The target was peptidyl-tRNA hydrolase from Emdodecavirus.

Target sequence: MPMPNGMPILYILMRTDLASLNPGKMAAQASHAANMSVGSGRKDAPNLVYAWERETPSHCGTTIVLDGGSMENINDIINEIAVKNFGSDAEFSYGIWHDPSYPLRDGNFTHLIPLDVCGWVFTRAGDPAQQVLSTLELHP

Starting minibinder sequence: RLLEEFSFEELQGMDDRSDTKRAFRKYYRHLTSDEEFEEALSKATRLYNIAKESDNESLTDFVKELLEQLAEMIEERQRRRRR

Predicted starting complex, target first:
């Protein structure tokens, strides 16, 4: 379903290069990214976040989780978005969620390792950032 | 052990050098036991936290790269254990 222009959207670019990032962990990591995004977005893009939070009567904004590939790919996409938004009047906000204690299983042991896990972007449908993100596949 | 031989100050001075990066990668590739991986992870995590507290972005990026390599090695070990 195409989204109407101006619709506020939170995108999460979830890395897919970690076999250990199962659905439960992915859900937890996306939740952390969403929480971070609201805090940062209220500073960077206050009108956008306000509209996003009021998109529905239940105050649940549209969130789309994309297949980000590697963290290198996610960083490249975010840099492209930041460059394309330079000089634009379009409101947007972005960041990287870093898990200081990401669990990696190795046999019977679990290692807790600091890793970047996903990126996030607040934008509106039709804006330059959303046009870049629309080329990515949904997370499987 | 290479990580045990380096202090934070020594690593801060070496943060951009390719030789140091290659030495760390070589060290990690020779790890074989669970205890060795735990030690390497603990050391890398401490270095990462120190680098972040120092606001040394170059050193922080370097240690992030080491942590990504360690994560890759751990996942490769998991794949081999399933065979």
């Amino acid at each position: 379903m195409p989204m109407p222009n101006g619709m506020p959207i939170l995108y999460i670019l979830m890395r897919t290069d970690l076999a250990s990032l199962n659905p439960g962990k992915m859900a937890a990591q996306a939740s952390h990214a969403a929480n971070m995004s609201v805090g940062s977005g209220r500073k960077d893009a206050p009108n956008l976040v306000y509209a996003w939070e009021r998109e529905t009567p239940s105050h649940c904004g549209t969130t789309i989780v994309l297949d980000g590939g590697s963290m290198e790919n996610i960083n490249d996409i975010i840099n492209e978005i930041a460059v394309k938004n330079f000089g634009s009047d379009a409101e947007f906000s972005y960041g990287i969620w870093h898990d200081p204690s990401y669990p990696l299983r190795d046999g019977n042991f679990t290692h807790l390792i600091p890793l970047d896990v996903c990126g996030w972007v607040f934008t509106r449908a039709g804006d330059p950032a959303q046009q870049v993100l629309s080329t990515l596949e949904l997370h499987p | 052990r290479l990580l045990e031989e380096f202090s934070f100050e020594e690593l801060q001075g070496m943060d951009d050098r390719s030789d140091t990066k290659r030495a760390f990668r070589k060290y990690y590739r020779h790890l074989t036991s669970d205890e060795e991986f735990e030690e390497a992870l603990s050391k890398a995590t401490r270095l990462y936290n120190i680098a972040k507290e120092s606001d040394n972005e170059s050193l922080t990026d370097f240690v992030k790269e080491l942590l990504e390599q360690l994560a890759e090695m751990i996942e490769e070990r998991q794949r081999r254990r399933r065979r």

All structures and binding outcomes described here were predicted, and no experimental measurement stands behind them.

Against the starting design, the A71E/R77E mutant lost on predicted affinity. Both mutations placed acidic side chains in binder helix 4. Neither design had a reliable pose on the target, so contacts could not explain the loss, and the starting design was kept.

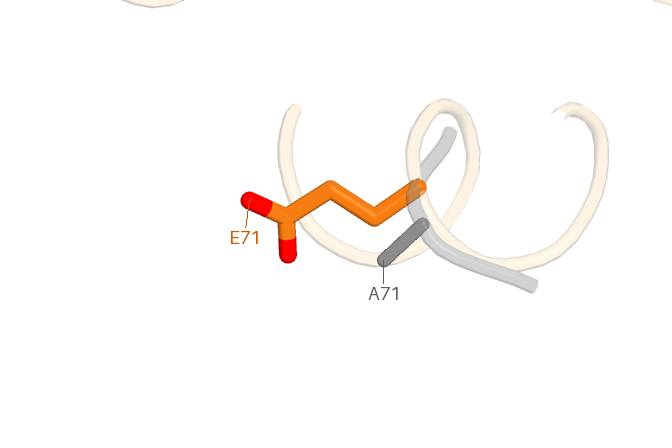
A71E, with the old binder laid onto the new pose and no target residue close enough to draw; close-ups show the old side chain in gray, the new one in orange and target residues in blue. The close-ups each come from a single predicted structure, whose polar contacts are dashed; the description keeps to bonds found in a majority of the models.

The E68K mutant, set against the starting design, was a weaker predicted binder. This charge reversal in helix 4 left the binding mode uncertain and was dropped.

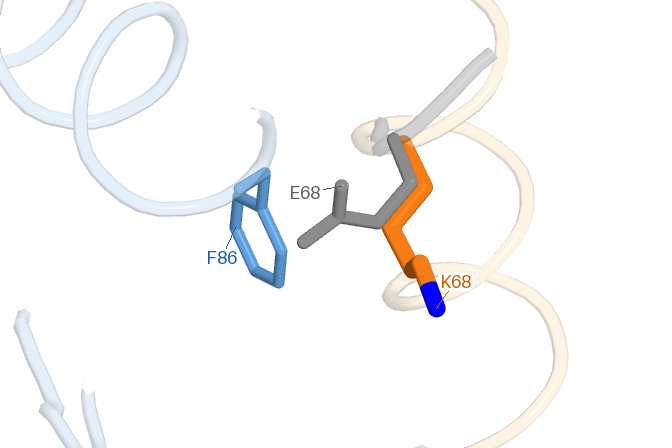
E68K and target F86, with the old binder laid onto the new pose.

The E75K mutant probably bound the target worse, according to the prediction. It too replaced an acid with a base in helix 4, gave no interpretable pose and was set aside.

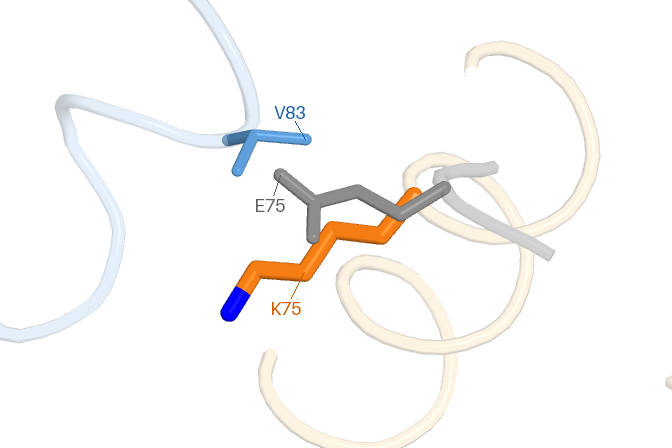
E75K and target V83, with the old binder laid onto the new pose.

With L67A, the complex was expected to form about as readily as before. Trimming this helix 4 leucine did not settle the binder's placement, and the starting design remained the best design so far.

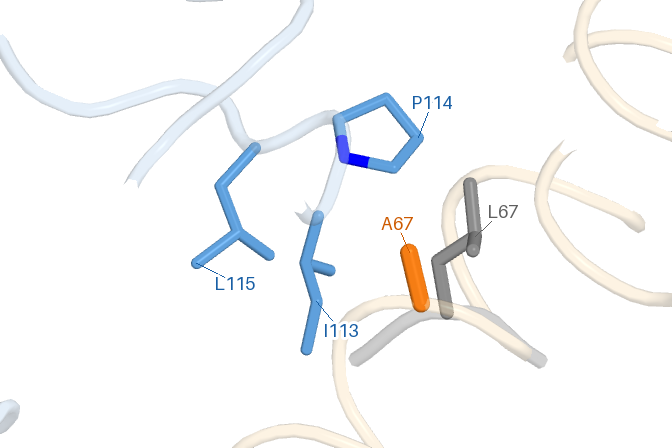
L67A with target I113, P114 and L115.

Against the starting design, the A71V mutant won on predicted affinity. The binder now adopted a well-defined pose, with V71 of helix 4 resting against L104 in a target strand. The branched side chain plausibly supplied nonpolar contact that helped seat the helix. A71V was carried forward.

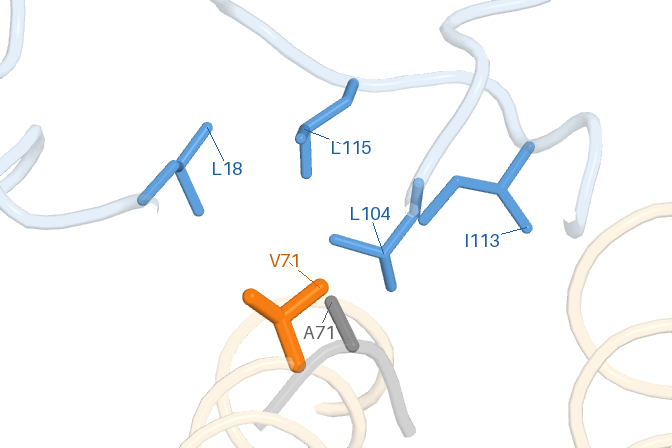
A71V with target L18, L104, I113 and L115.

The Y48F mutant, set against the best design so far, was an equivalent binder in the prediction. In helix 3, Y48 had hydrogen-bonded to target H98 and lain against both H98 and P114. Phenylalanine kept the ring contacts without the hydrogen bond, suggesting that the hydroxyl added little. Y48 was retained.

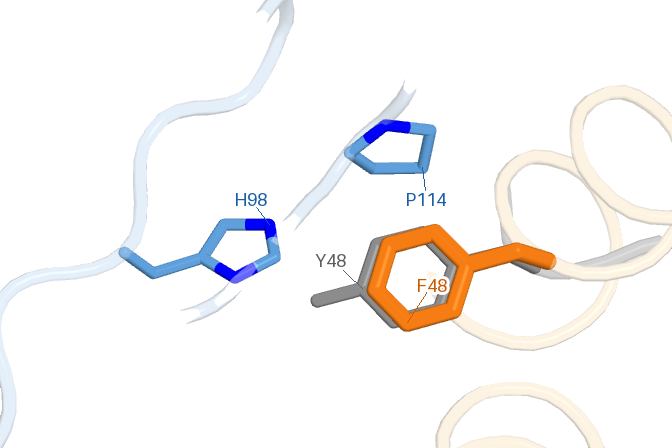
Y48F with target H98 and P114.

The E75S/R82P mutant was predicted to bind worse. E75 had contacted L18 and hydrogen-bonded to the backbone of A19 in a target loop, which the shorter serine only grazed. Binder R82 had brushed A19, whereas proline made no lasting contact, and binder Q78 lost its hydrogen bond to the target G107 backbone. Either the shorter reach at position 75 or a proline-induced disturbance of helix 4 could have been responsible. Neither mutation was kept.

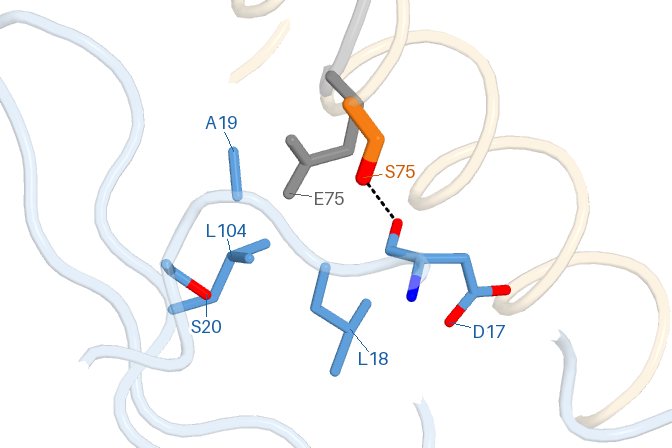
E75S with target D17, L18, A19, S20 and L104.

With Q78E, the complex was expected to form about as readily. Q78 in helix 4 had hydrogen-bonded to the backbone of target R105 and G107 and touched D106. Glutamate kept the G107 bond and lay against R105, but brought its negative charge close to D106. New target contacts from binder I74 and R81 may have offset this repulsion. Q78 was retained.

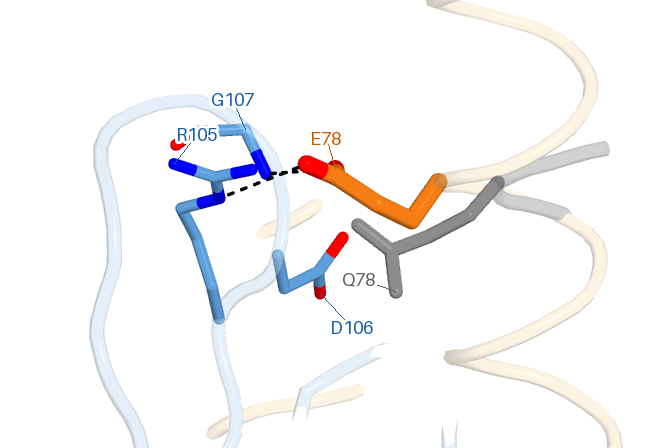
Q78E with target R105, D106 and G107.

Against the best design so far, the K64L/V71I mutant lost heavily on predicted affinity. Binder K64 had formed a salt bridge with target D116, and V71 had touched target L104, but the mutant no longer had a reliable pose. Removal of the charge and added bulk at position 71 were both plausible causes, and the pair was discarded.

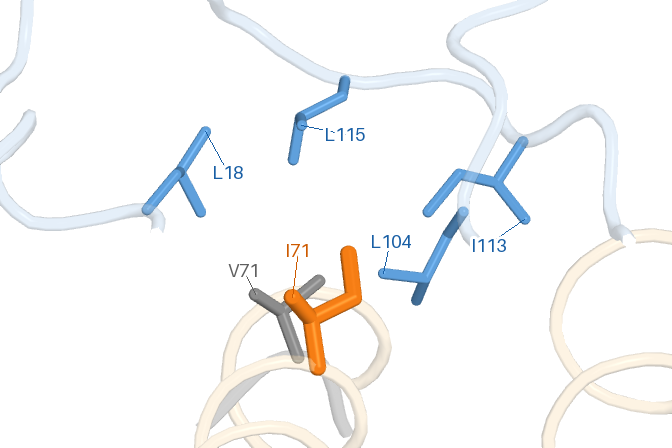
V71I with target L18, L104, I113 and L115.

The D34P/N56D mutant, set against the best design so far, was a much stronger predicted binder. D34 in helix 3 had touched target F109 while sitting near the like charge of target D106. Proline, which is uncharged and often suits the start of a helix, rested against both. Binder loop position 56 made no persistent target contact before or after. Elsewhere, binder E68 was no longer close to the acidic target D17, although L67 and Q78 lost some packing. Relief of repulsion was a reasonable explanation, but the mutations were not tested separately. Both were carried forward.

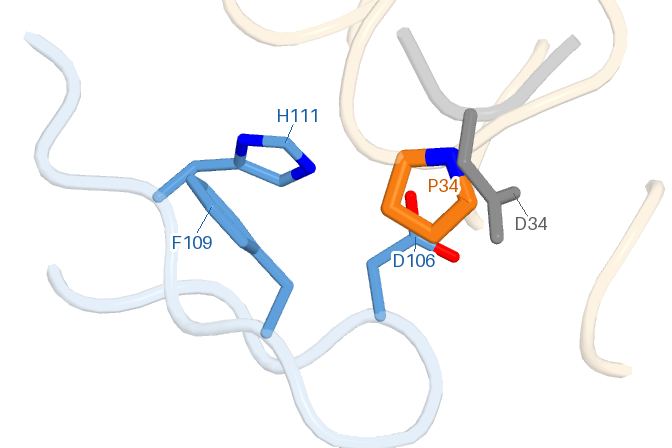
D34P with target D106, F109 and H111.

The E38D/V71A mutant probably bound about equally well, as modelled. Aspartate in helix 3 preserved the glutamate's contact with target F109 and its hydrogen bond to H111. Alanine touched target L115 instead of L104 and I113, while binder L67 gained contacts with I113 and P114, and I74 with H111. These neighbors may have compensated for the smaller side chain, so valine did not appear indispensable in this background. The best design so far was unchanged.

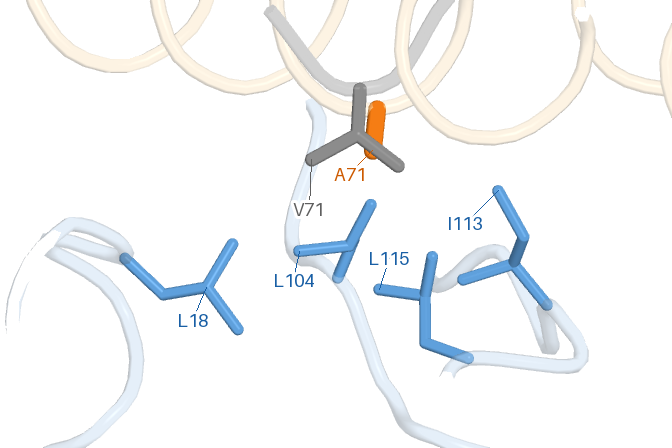
V71A with target L18, L104, I113 and L115.

With E38D/I74F, the complex was expected to form far less readily. D38 kept the hydrogen bond to target H111 but packed against that residue instead of F109. In helix 4, F74 added target R105 to the L104 and D106 contacts made by isoleucine. Because E38D had been tolerated alongside V71A, a poorly accommodated aromatic ring was the likelier cause, though I74F was never tested alone. Both mutations were dropped.

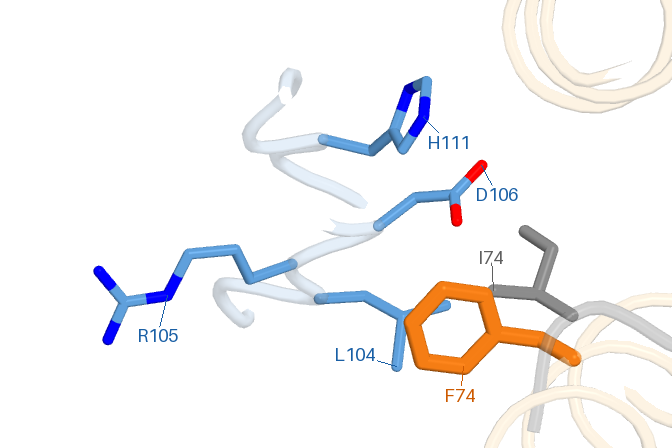
I74F with target L104, R105, D106 and H111.

Against the best design so far, the E38N/E75L mutant lost by a wide margin on predicted affinity. N38 kept the contacts with target F109 and H111 and added a hydrogen bond to the T110 backbone. E75 had hydrogen-bonded to the backbone of target A19 and S20 and to the S20 side chain, none of which leucine could do, and L75 lay against target I113 instead. The pose shifted, separating binder T45 from target P114 and binder Y48 from target H98. Loss of a polar anchor at position 75 would fit this and the earlier substitutions there, although E38N could have contributed. The mutant was not kept.

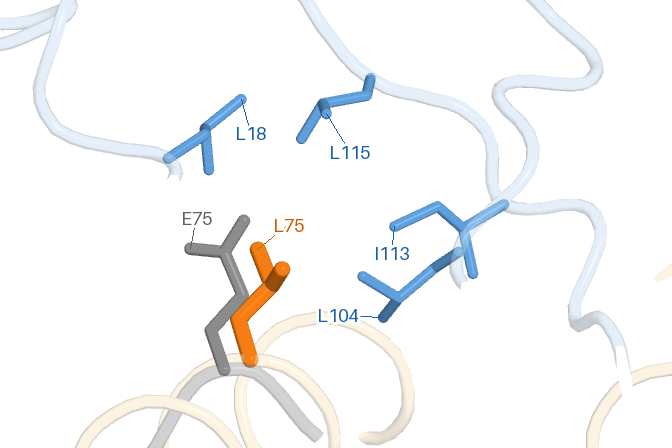
E75L with target L18, L104, I113 and L115, with the old binder laid onto the new pose.

The L41V mutant, set against the best design so far, was a stronger predicted binder. Leucine in helix 3 had touched target H111 and I113, whereas valine touched only I113. In helix 4, however, L67 gained contacts with target I113 and P114, and V71 with L115. The smaller side chain may have let the neighboring helix settle more closely on this nonpolar strand. L41V was carried forward.

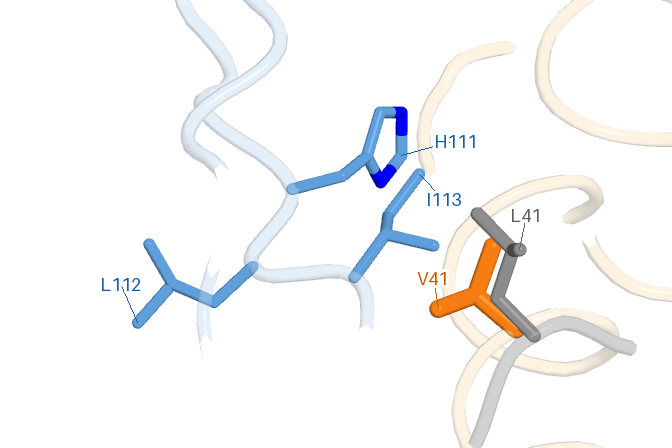
L41V with target H111, L112 and I113.

The E38A mutant was predicted to bind about equally well. Alanine still touched target F109 but could not hydrogen-bond to H111. Meanwhile, binder R81 gained a salt bridge with target D106, and Q78 switched its backbone hydrogen bond from target R105 to G107. The H111 bond therefore seemed dispensable, or at least replaceable. E38 was retained.

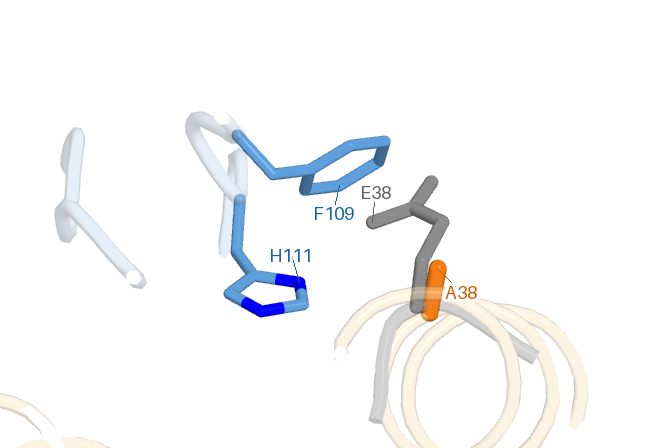
E38A with target F109 and H111.

With V71L, the complex was expected to form less readily. Valine had sat among target L104, I113 and L115. Leucine kept L104 and L115 and reached L18 and Y102, but lost I113. A wider reach was no advantage, suggesting that this site suited a compact side chain, and V71 stayed.

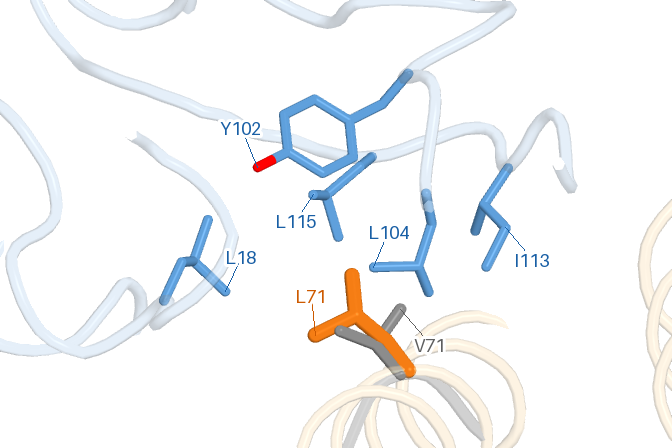
V71L with target L18, Y102, L104, I113 and L115.

Against the best design so far, the E38Y mutant lost on predicted affinity. Tyrosine lay against target F109 and H111 without the hydrogen bond to H111, and binder V41 lost contact with target I113. Since alanine had also lacked that bond and been tolerated, the bulk of the ring was the more likely problem. The mutation was dropped.

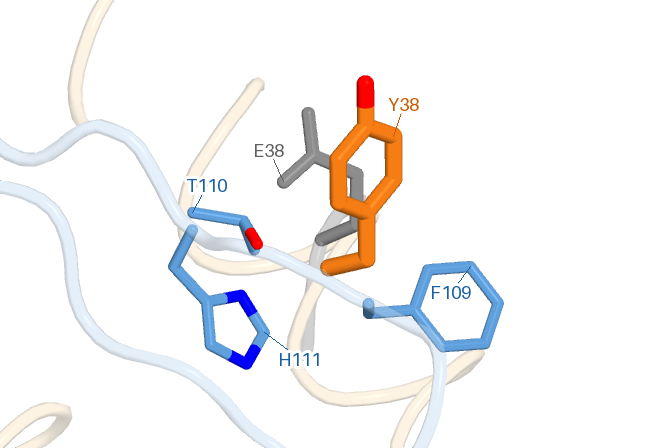
E38Y with target F109, T110 and H111.

The Q78L mutant, set against the best design so far, was a weaker predicted binder. Glutamine had hydrogen-bonded to the backbone of target R105, whereas leucine only skimmed L104, R105 and D106. Binder L67 also lost contact with target I113. Together with the tolerated glutamate, this suggested that position 78 needed a polar group able to bond to the target backbone. Q78 was kept.

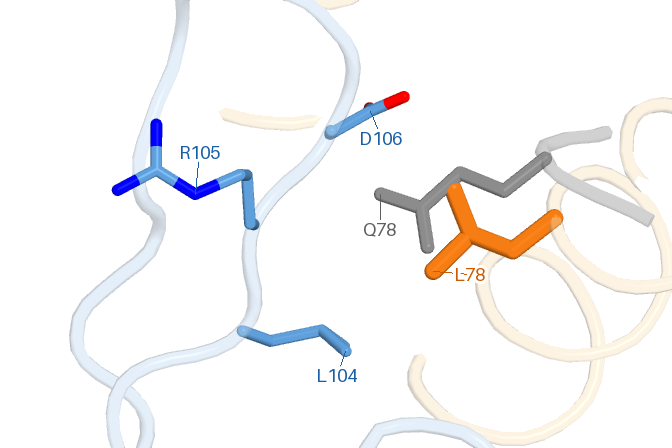
Q78L with target L104, R105 and D106.

The V41Y mutant probably bound far worse, by prediction. Tyrosine touched both target H111 and I113, as the original leucine had, and binder L67 was again parted from I113. A new salt bridge between binder R81 and target D106 did not make up the loss. The ring may have propped the neighboring helix away from the strand, and V41 was retained.

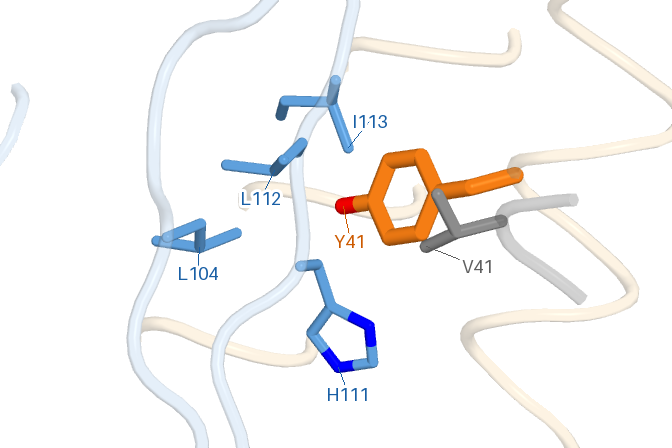
V41Y with target L104, H111, L112 and I113.

The best design overall carried D34P/L41V/N56D/A71V. It had a well-defined modelled interface and was predicted to bind far better than the starting design.

Final sequence: RLLEEFSFEELQGMDDRSDTKRAFRKYYRHLTSPEEFEEAVSKATRLYNIAKESDDESLTDFVKELLEQLVEMIEERQRRRRR

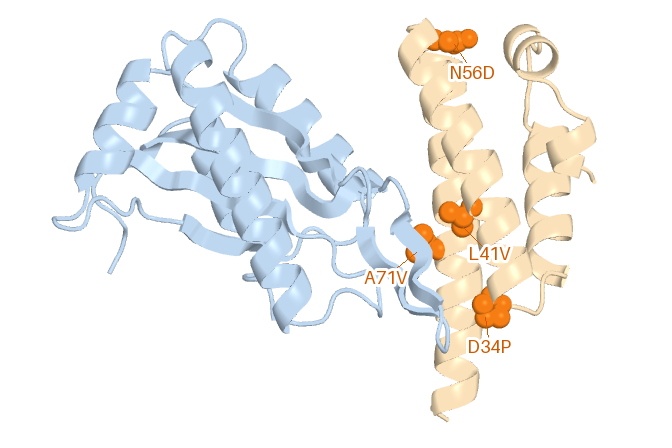
The final complex, with the target in pale blue, the binder in pale orange and side chains that differ from the start as orange spheres.

Overall, the predictions favored binder helices 3 and 4 fitting closely over the nonpolar target residues L104, I113, P114 and L115, with binder V41, T45, L67, V71 and I74 supplying the packing. Compact side chains suited the center: valine was preferred to leucine or tyrosine at position 41, and to leucine at position 71. On either side, an aromatic ring at position 48 met target H98 and P114 without needing a hydroxyl, and an uncharged proline at position 34, introduced together with N56D, met D106 and F109. Position 38 tolerated glutamate or alanine beside target F109.

Around this core, the predictions favored polar side chains long enough to reach the target backbone, with binder E75 bonding to A19 and S20 and Q78 to R105. Binder K64, E68 and R77 formed salt bridges with target D116, R15 and D106, respectively, although their individual contributions in this pose were not established. The predictions argued against bulky side chains at positions 38, 41, 71 and probably 74, and against nonpolar replacements at position 78 and probably 75, even where a substitution made new contacts of its own.